Client: What is the target, and how does the starting design sit on it?

Consultant: The target is an RNA polymerase sigma-70 domain-containing protein from Phyllobacteriaceae, and the binder is a nanobody, numbered sequentially along its chain. All structures and binding effects here are computed predictions, not measurements.

Target: MEHLNPEFTVAEHWAHLWEWFWELSAARSQGFSGPNPISYSEIADWAELTGNLIRRVEIAIIRKMDAAFLSANAVEQAEAAERAKQKKD

Starting design: QVQLVESGGGLVQAGGSLRLSCAASGRTGGIFEMGWFRQAPGKEREFVAAILWSDGSTYYADSVKGRFTISRDNAKNTVYLQMNSLKPEDTAVYYCAAVRVTADSSYLSEDNIYWGQGTQVTVSS

Co-folded model of the target and the binder:
Amino acid sequence: MEHLNPEFTVAEHWAHLWEWFWELSAARSQGFSGPNPISYSEIADWAELTGNLIRRVEIAIIRKMDAAFLSANAVEQAEAAERAKQKKD
Amino acid sequence: QVQLVESGGGLVQAGGSLRLSCAASGRTGGIFEMGWFRQAPGKEREFVAAILWSDGSTYYADSVKGRFTISRDNAKNTVYLQMNSLKPEDTAVYYCAAVRVTADSSYLSEDNIYWGQGTQVTVSS
Repeated sequence: MEHLNPEFTVAEHWAHLWEWFWELSAARSQGFSGPNPISYSEIADWAELTGNLIRRVEIAIIRKMDAAFLSANAVEQAEAAERAKQKKD
Repeated sequence: QVQLVESGGGLVQAGGSLRLSCAASGRTGGIFEMGWFRQAPGKEREFVAAILWSDGSTYYADSVKGRFTISRDNAKNTVYLQMNSLKPEDTAVYYCAAVRVTADSSYLSEDNIYWGQGTQVTVSS
């Protein structure tokens, strides 16, 4: 069944893009040292398997969210390591 | 855990301006997004503005675009909302929100989202 969607704007879809990001993030591949970036192929597989229609602008936003997530993860890992060093002697 | 403290709310005449602040403290290193939501009596909490921490990209609800500006001060772990050309429709409790990653999990839950207690903004005609 094909259905015409209402006009989409980034602001109106912010909560929706959050849900999508968290679904993708939960299933992302993991490297030896931590999470890998969400790949275009992972986004494509997710969209196909879930039946979600994702647009170019939404993919760009997801990738910005992913960059922010990976940056924050690196900071947290460094700070957690520093806390471990400051354990009582 | 993160604590968020909002300030800057108050009573202002229509057409006026206010600047809200939200300071984050505690384990702030894993924050990747901060933003503002608002809730008027009897209405659902709605998105106002957000800023991504890594590159400063900003996003706004259509109802505030061009009038409100979100910004940040990374050194103070603080986000601001400059509200110009205020309308009575902007009257609400404004909540700061932050989303934080943890070292142990990429799992999204309410434990990753922190909310402030809110600050009242009242715009009179």

The nanobody covers a mostly helical face. In CDR1, F32 lies against target W18, F21, A68 and F69, while E33 hydrogen bonds to target W14 and W18. Framework F47 and CDR2 also meet W14, and CDR2 reaches target K64. In CDR3, V101 touches target F69, A72 and N73, L108 touches target W22, and R100 forms a salt bridge with target E76.

Client: The opening round is S106R/Y107R, in CDR3. S106 grazes target S25, Q30 and F69, and Y107 has no steady contact. True or false: this would cost predicted binding.

Consultant: True, and the predicted loss is large. The variant has no reliable placement. Adjacent long, positive side chains may suit this largely uncharged patch poorly, though neither can be blamed alone. The starting design remains the incumbent, our best so far.

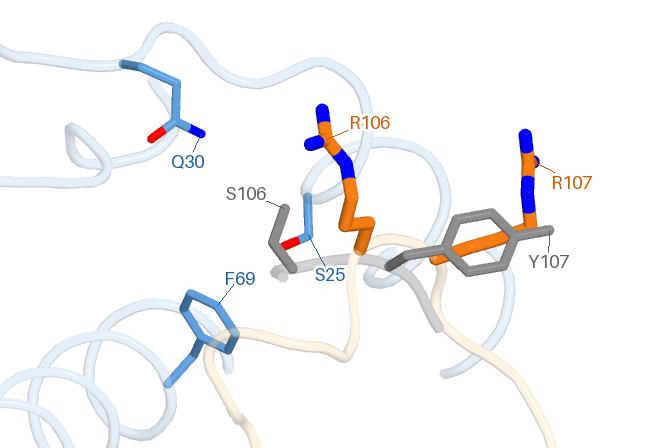
S106R/Y107R overlaid on the earlier pose near target S25, Q30 and F69, with old side chains gray, new ones orange and target residues blue. Only one of the repeated predictions is pictured each time, with dashes for its possible hydrogen bonds; the text follows the consensus of the predictions, so the two can differ.

Client: G29 in CDR1 brushes target A72, V75, E76 and E79. Sort G29K into one of three bins: stronger binder, weaker binder, or no change.

Consultant: Weaker binder, by prediction, with no dependable pose. Lysine might seem to suit the nearby glutamates, but the loop may need glycine's small size or flexibility.

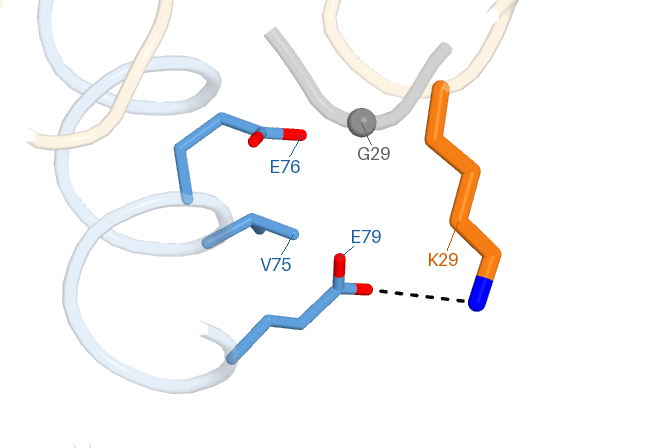
G29K with target V75, E76 and E79.

Client: G29Y/F32E changes that glycine along with F32, which rests among the target's aromatics. Can you tell me whether it improves or worsens binding?

Consultant: It worsens predicted binding greatly, and the pose is uncertain. Burying a carboxylate in place of a phenyl ring is probably costly, although the tyrosine could contribute too.

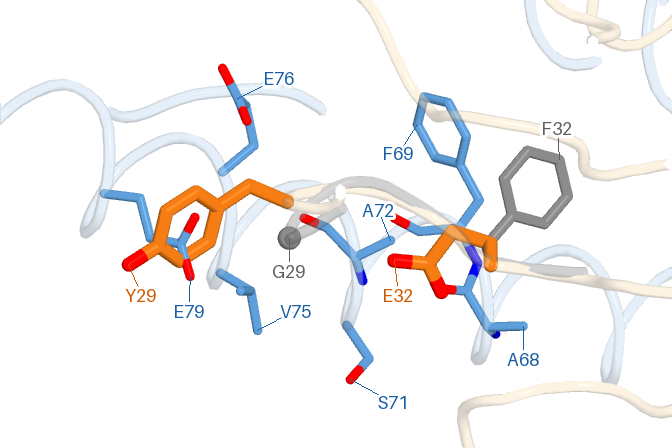
G29Y/F32E overlaid on the earlier pose near target A68, F69, A72 and E76.

Client: L52 in CDR2 leans on target K64. How would L52V change the interaction?

Consultant: It is predicted to weaken it sharply, leaving no trustworthy pose. Valine is also hydrophobic, but it is shorter and branches earlier, so it may miss the aliphatic stem of the target's lysine.

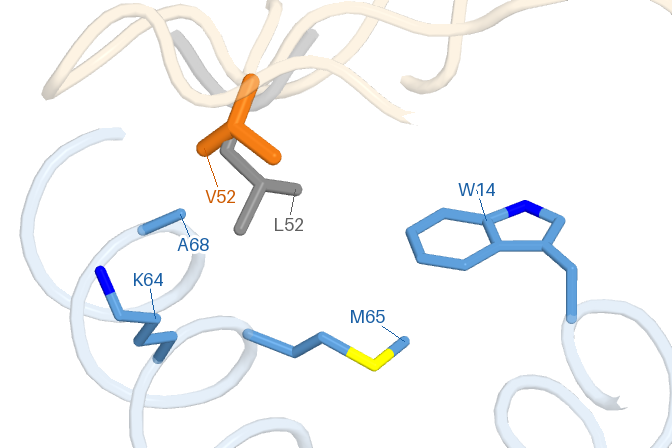
L52V with target W14, K64, M65 and A68.

Client: I31 in CDR1 only skims target A72. Is I31Q deleterious to binding?

Consultant: Yes, severely so in the prediction, and the binder finds no settled position. So light a contact doesn't explain that; perhaps the isoleucine supports the loop's shape.

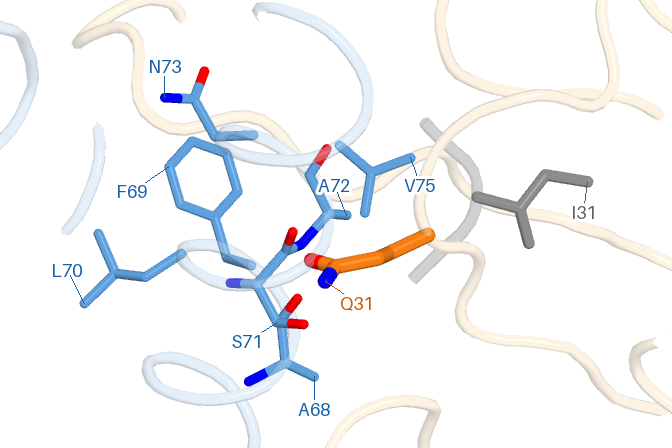
I31Q overlaid on the earlier pose near target A68, A72 and V75.

Client: Next is E33Y/L52W. E33 hydrogen bonds to target W14 and W18, and L52 meets target K64. True or false: this would cost some binding.

Consultant: True, predicted binding drops, and no convincing pose emerges. The added rings may crowd a surface already occupied by the target's tryptophans, but their effects can't be separated.

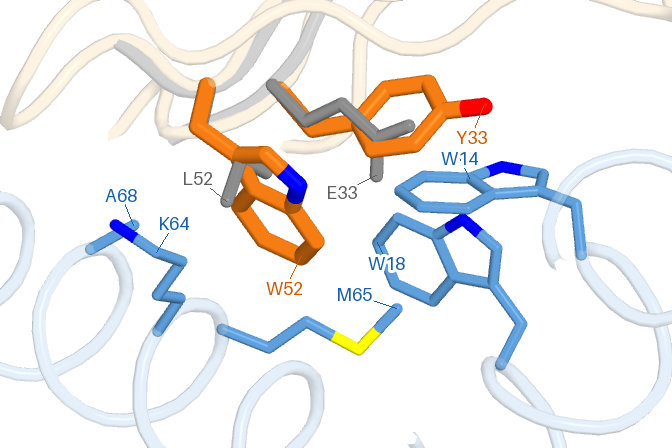
E33Y/L52W overlaid on the earlier pose near target W14, W18 and K64.

Client: Which bin takes L52Q/R100K? It replaces that leucine and the arginine paired with target E76, near target R83.

Consultant: A much weaker predicted binder, without a reliable pose. Lysine keeps the charge but lacks arginine's broad hydrogen-bonding head, and glutamine makes position 52 polar. Either could matter, though smaller, larger and polar replacements for L52 have all appeared in losing variants.

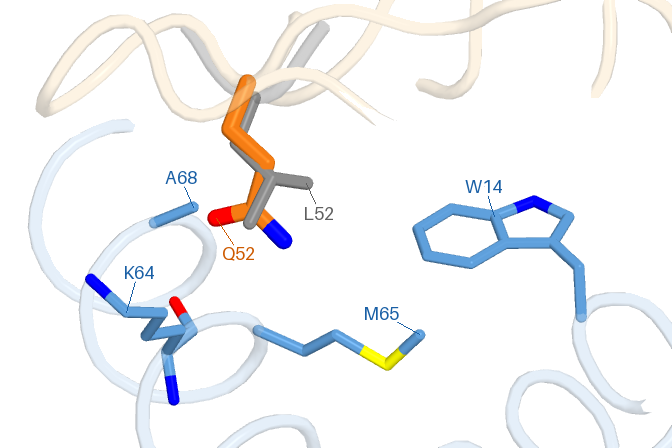
L52Q from L52Q/R100K, overlaid on the earlier pose near target W14, K64, M65 and A68.

Client: Does S106D, at the serine grazing target S25, Q30 and F69, improve or worsen binding?

Consultant: Neither; it looks neutral in the prediction. The aspartate makes no steady target contact, suggesting the serine contributes little in this design. The incumbent stays.

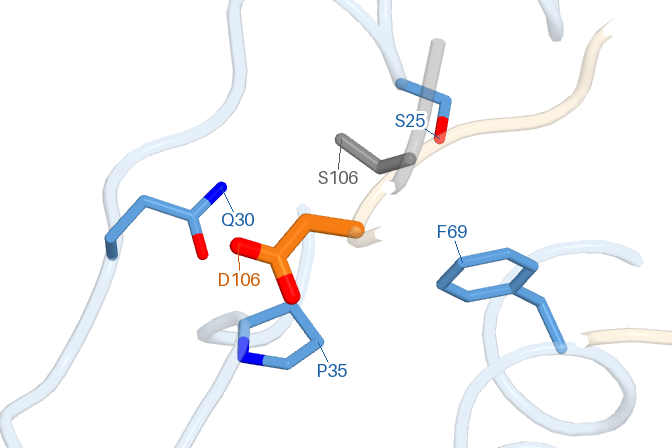
S106D with target S25, Q30, P35 and F69.

Client: A103 in CDR3 lightly touches target E76 and Q77. How would A103I change the interaction?

Consultant: It is expected to weaken it, and the placement becomes doubtful. A bulky hydrophobic group probably has little to gain beside those polar residues.

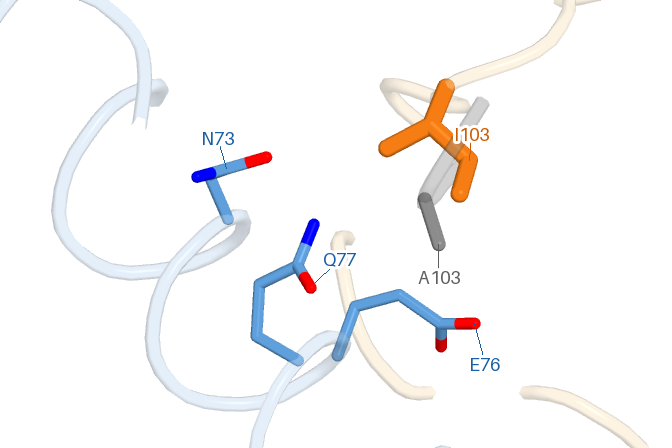
A103I overlaid on the earlier pose near target N73, E76 and Q77.

Client: Y59 in CDR2 lies against target W14, while Y107 has no lasting partner. Is Y59F/Y107M deleterious?

Consultant: No, it is predicted to be highly advantageous, and it becomes the incumbent. F59 contacts target V10, W14 and I61, and M107 reaches target A26. Binder T102 gains a backbone hydrogen bond to target N73, while binder S106 bonds to the backbone of target S25 and touches target R28. Dropping the hydroxyl plausibly suits the greasy patch, and flexible methionine may let CDR3 settle closer. The credit belongs to the pair.

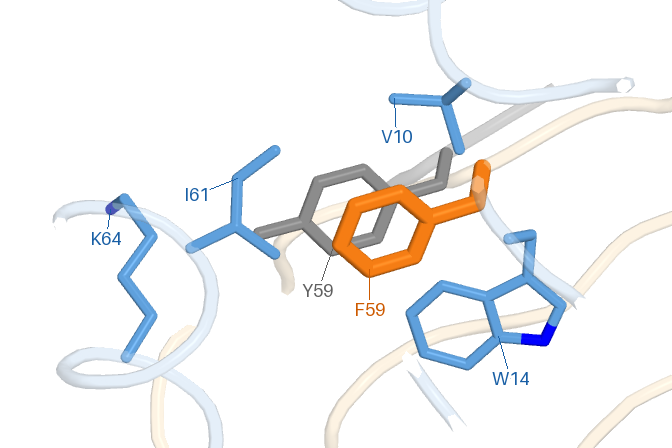
Y59F from Y59F/Y107M, with target V10, W14, I61 and K64.

Client: R27 in CDR1 touches target R83 despite their like charges, and R100 pairs with target E76. True or false: R27W/R100E would cost binding.

Consultant: True, with a large predicted loss. Neither new residue holds a steady contact, and the pose shifts. Binder G30, E33 and F37 pick up contacts, but F32 loses target W22 and M65, and F47 loses target W14. Turning a salt bridge into likely repulsion could explain this, though R27W may share the blame.

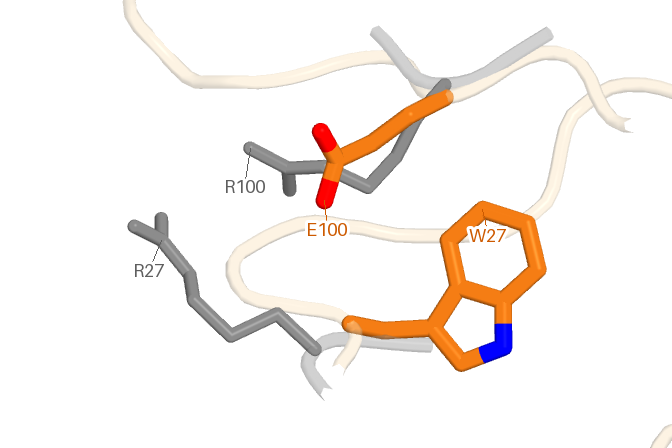
R27W/R100E with the old binder overlaid on the new pose and no target residue near enough to draw.

Client: D55 in CDR2 forms a salt bridge with target K64, and V101 meets target F69, A72 and N73. Where would you sort D55G/V101I?

Consultant: Stronger binder, as modelled, and the new incumbent. I101 keeps valine's partners and adds target W22, while G55 has no steady contact. Binder F59 loses target V10, T102 loses its bond to target N73, and S106 loses target F69. The extra carbon may fill the hydrophobic site better, but neither substitution is isolated. The salt bridge appears dispensable here.

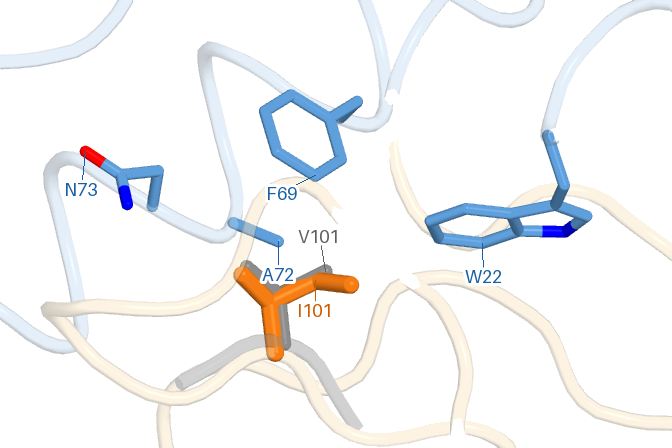
V101I from D55G/V101I, with target W22, F69, A72 and N73.

Client: G29 skims target V75, E76 and E79, and S57 in CDR2 now only brushes target K64. Does G29N/S57D improve or worsen binding?

Consultant: It worsens predicted binding considerably. Yet N29 touches target V75 and hydrogen bonds to target E79, and D57 forms a salt bridge with target K64. Binder R27 loses target R83, and S106 loses target R28. The contacts don't readily explain so large a drop. Every variant replacing G29 has lost ground, so loop strain is a possibility.

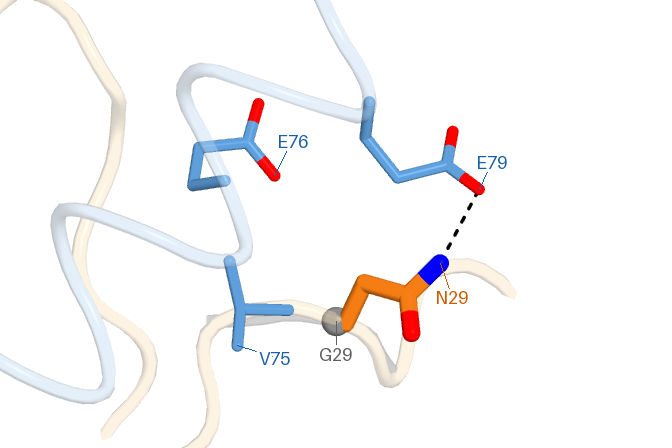
G29N from G29N/S57D, with target V75, E76 and E79.

Client: How would R27F/G30E change the interaction? R27 sits against target R83, and binder G30 grazes target A72, V75 and E76.

Consultant: It would weaken it greatly, according to the prediction, with no dependable pose. A glutamate near target E76 may be repelled, but the phenylalanine could be responsible as well.

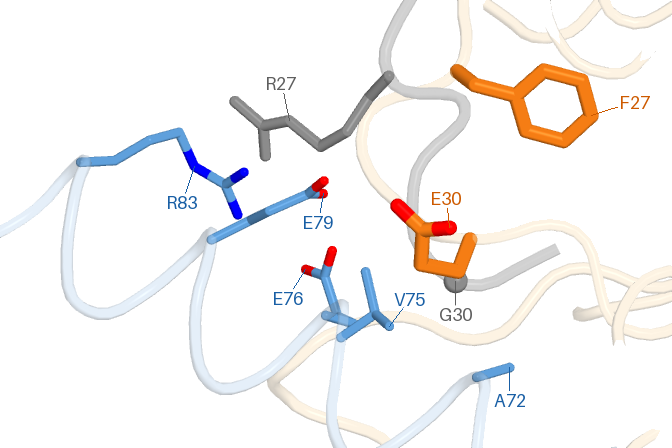
R27F/G30E with target A72, V75, E76, E79 and R83.

Client: In the incumbent, F32 nestles against target F21, W22, M65, A68 and F69. Is F32L deleterious?

Consultant: Yes, strongly so in the model. Leucine touches target W18, W22, A68 and F69 but misses F21 and M65. Binder E33 gains contact with target W18, while S106 loses its hold on target S25, R28 and Q30. Hydrophobicity alone seems insufficient; the pocket probably needs the ring's size and flat shape.

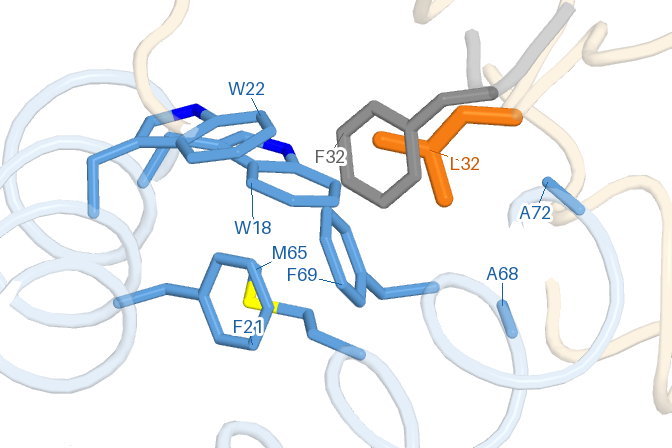
F32L with target W18, F21, W22, M65, A68 and F69.

Client: True or false: R27F alone, replacing the arginine beside target R83, would cost binding.

Consultant: True; predicted binding falls steeply, and the pose is unreliable. This substitution is thus enough to do harm without G30E. Removing a like-charge pairing should sound attractive, and the contacts don't explain the loss. The arginine may help organize CDR1.

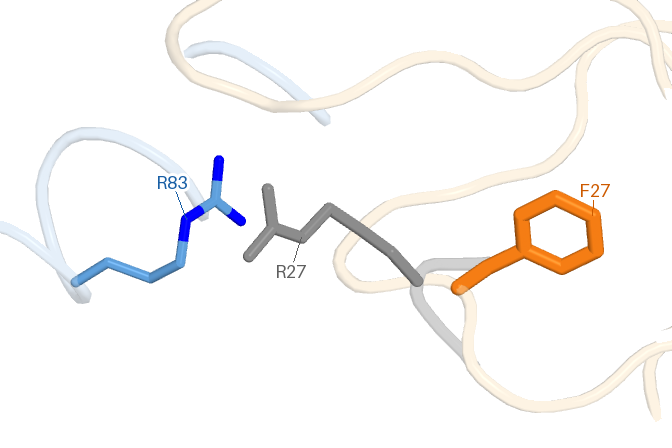
R27F overlaid on the earlier pose near target R83.

Client: E33 now hydrogen bonds to target W18. Which bin takes E33I?

Consultant: Stronger predicted binder, so it becomes the incumbent. I33 lies against target W14 and W18, and binder F32 and V99 gain contact with W18. Binder A50 loses target W14, I101 loses target W22, and S106 loses target R28. A compact hydrophobic side chain likely suits the tryptophans better than a partly buried charge, even one that makes a hydrogen bond.

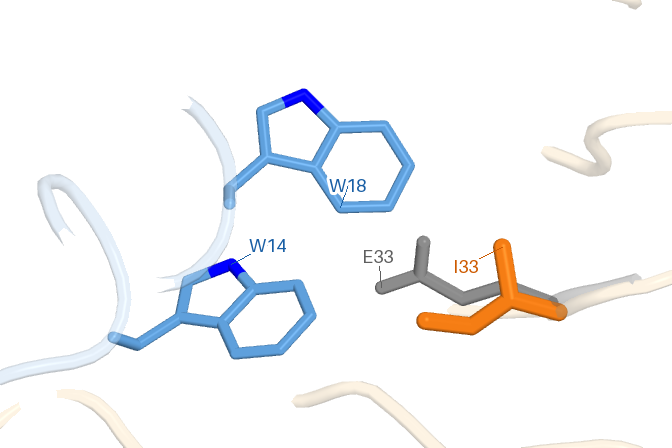
E33I with target W14 and W18.

Client: S54 in CDR2 touches target A68. Can you tell me whether S54K improves or worsens binding?

Consultant: Neither; predicted binding is about the same, and the incumbent stays. K54 touches target A68 and S71, and binder D62 meets target A11. The position probably has room for a longer side chain without rewarding it.

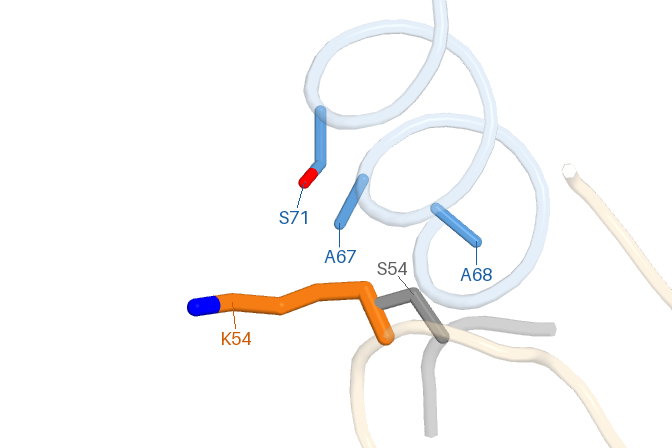
S54K with target A67, A68 and S71.

Client: Which design is best overall?

Consultant: The one carrying E33I/D55G/Y59F/V101I/Y107M. It is predicted to bind far better than the start, with a confidently modelled interface.

Final design: QVQLVESGGGLVQAGGSLRLSCAASGRTGGIFIMGWFRQAPGKEREFVAAILWSGGSTFYADSVKGRFTISRDNAKNTVYLQMNSLKPEDTAVYYCAAVRITADSSMLSEDNIYWGQGTQVTVSS

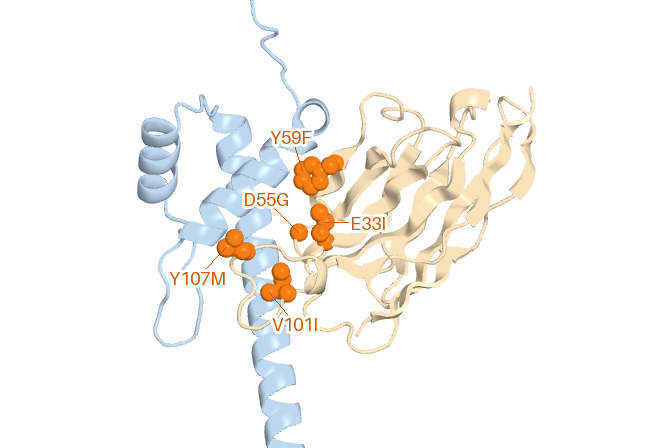
The whole final complex, with the target pale blue, the binder pale orange and side chains that differ from the start as orange spheres.

Client: What does this target want from a binder?

Consultant: The predictions favor a closely fitted hydrophobic core. Binder position 32 wants phenylalanine in the pocket of target W18, F21, W22, M65, A68 and F69. Isoleucine suits position 33 against target W14 and W18, supported by binder F47, V99 and L108. Leucine is preferred at 52, beside target K64, M65 and A68. Binder F59, I101 and M107 extend the nonpolar contact, though each arrived in a paired substitution.

At the rim, the predictions favor keeping binder R100 opposite target E76, along with R27, I31, a small residue at 103 and the glycines at 29 and 30, with the evidence for R100 and G30 coming only from pairs. Positions 54 and 106 each tolerate a charged replacement in the design where it is tried. Avoid shrinking the core side chains, burying charge among the target's aromatics, or adding bulk to the CDR1 glycines. An extra salt bridge or hydrogen bond is no guarantee of better predicted binding.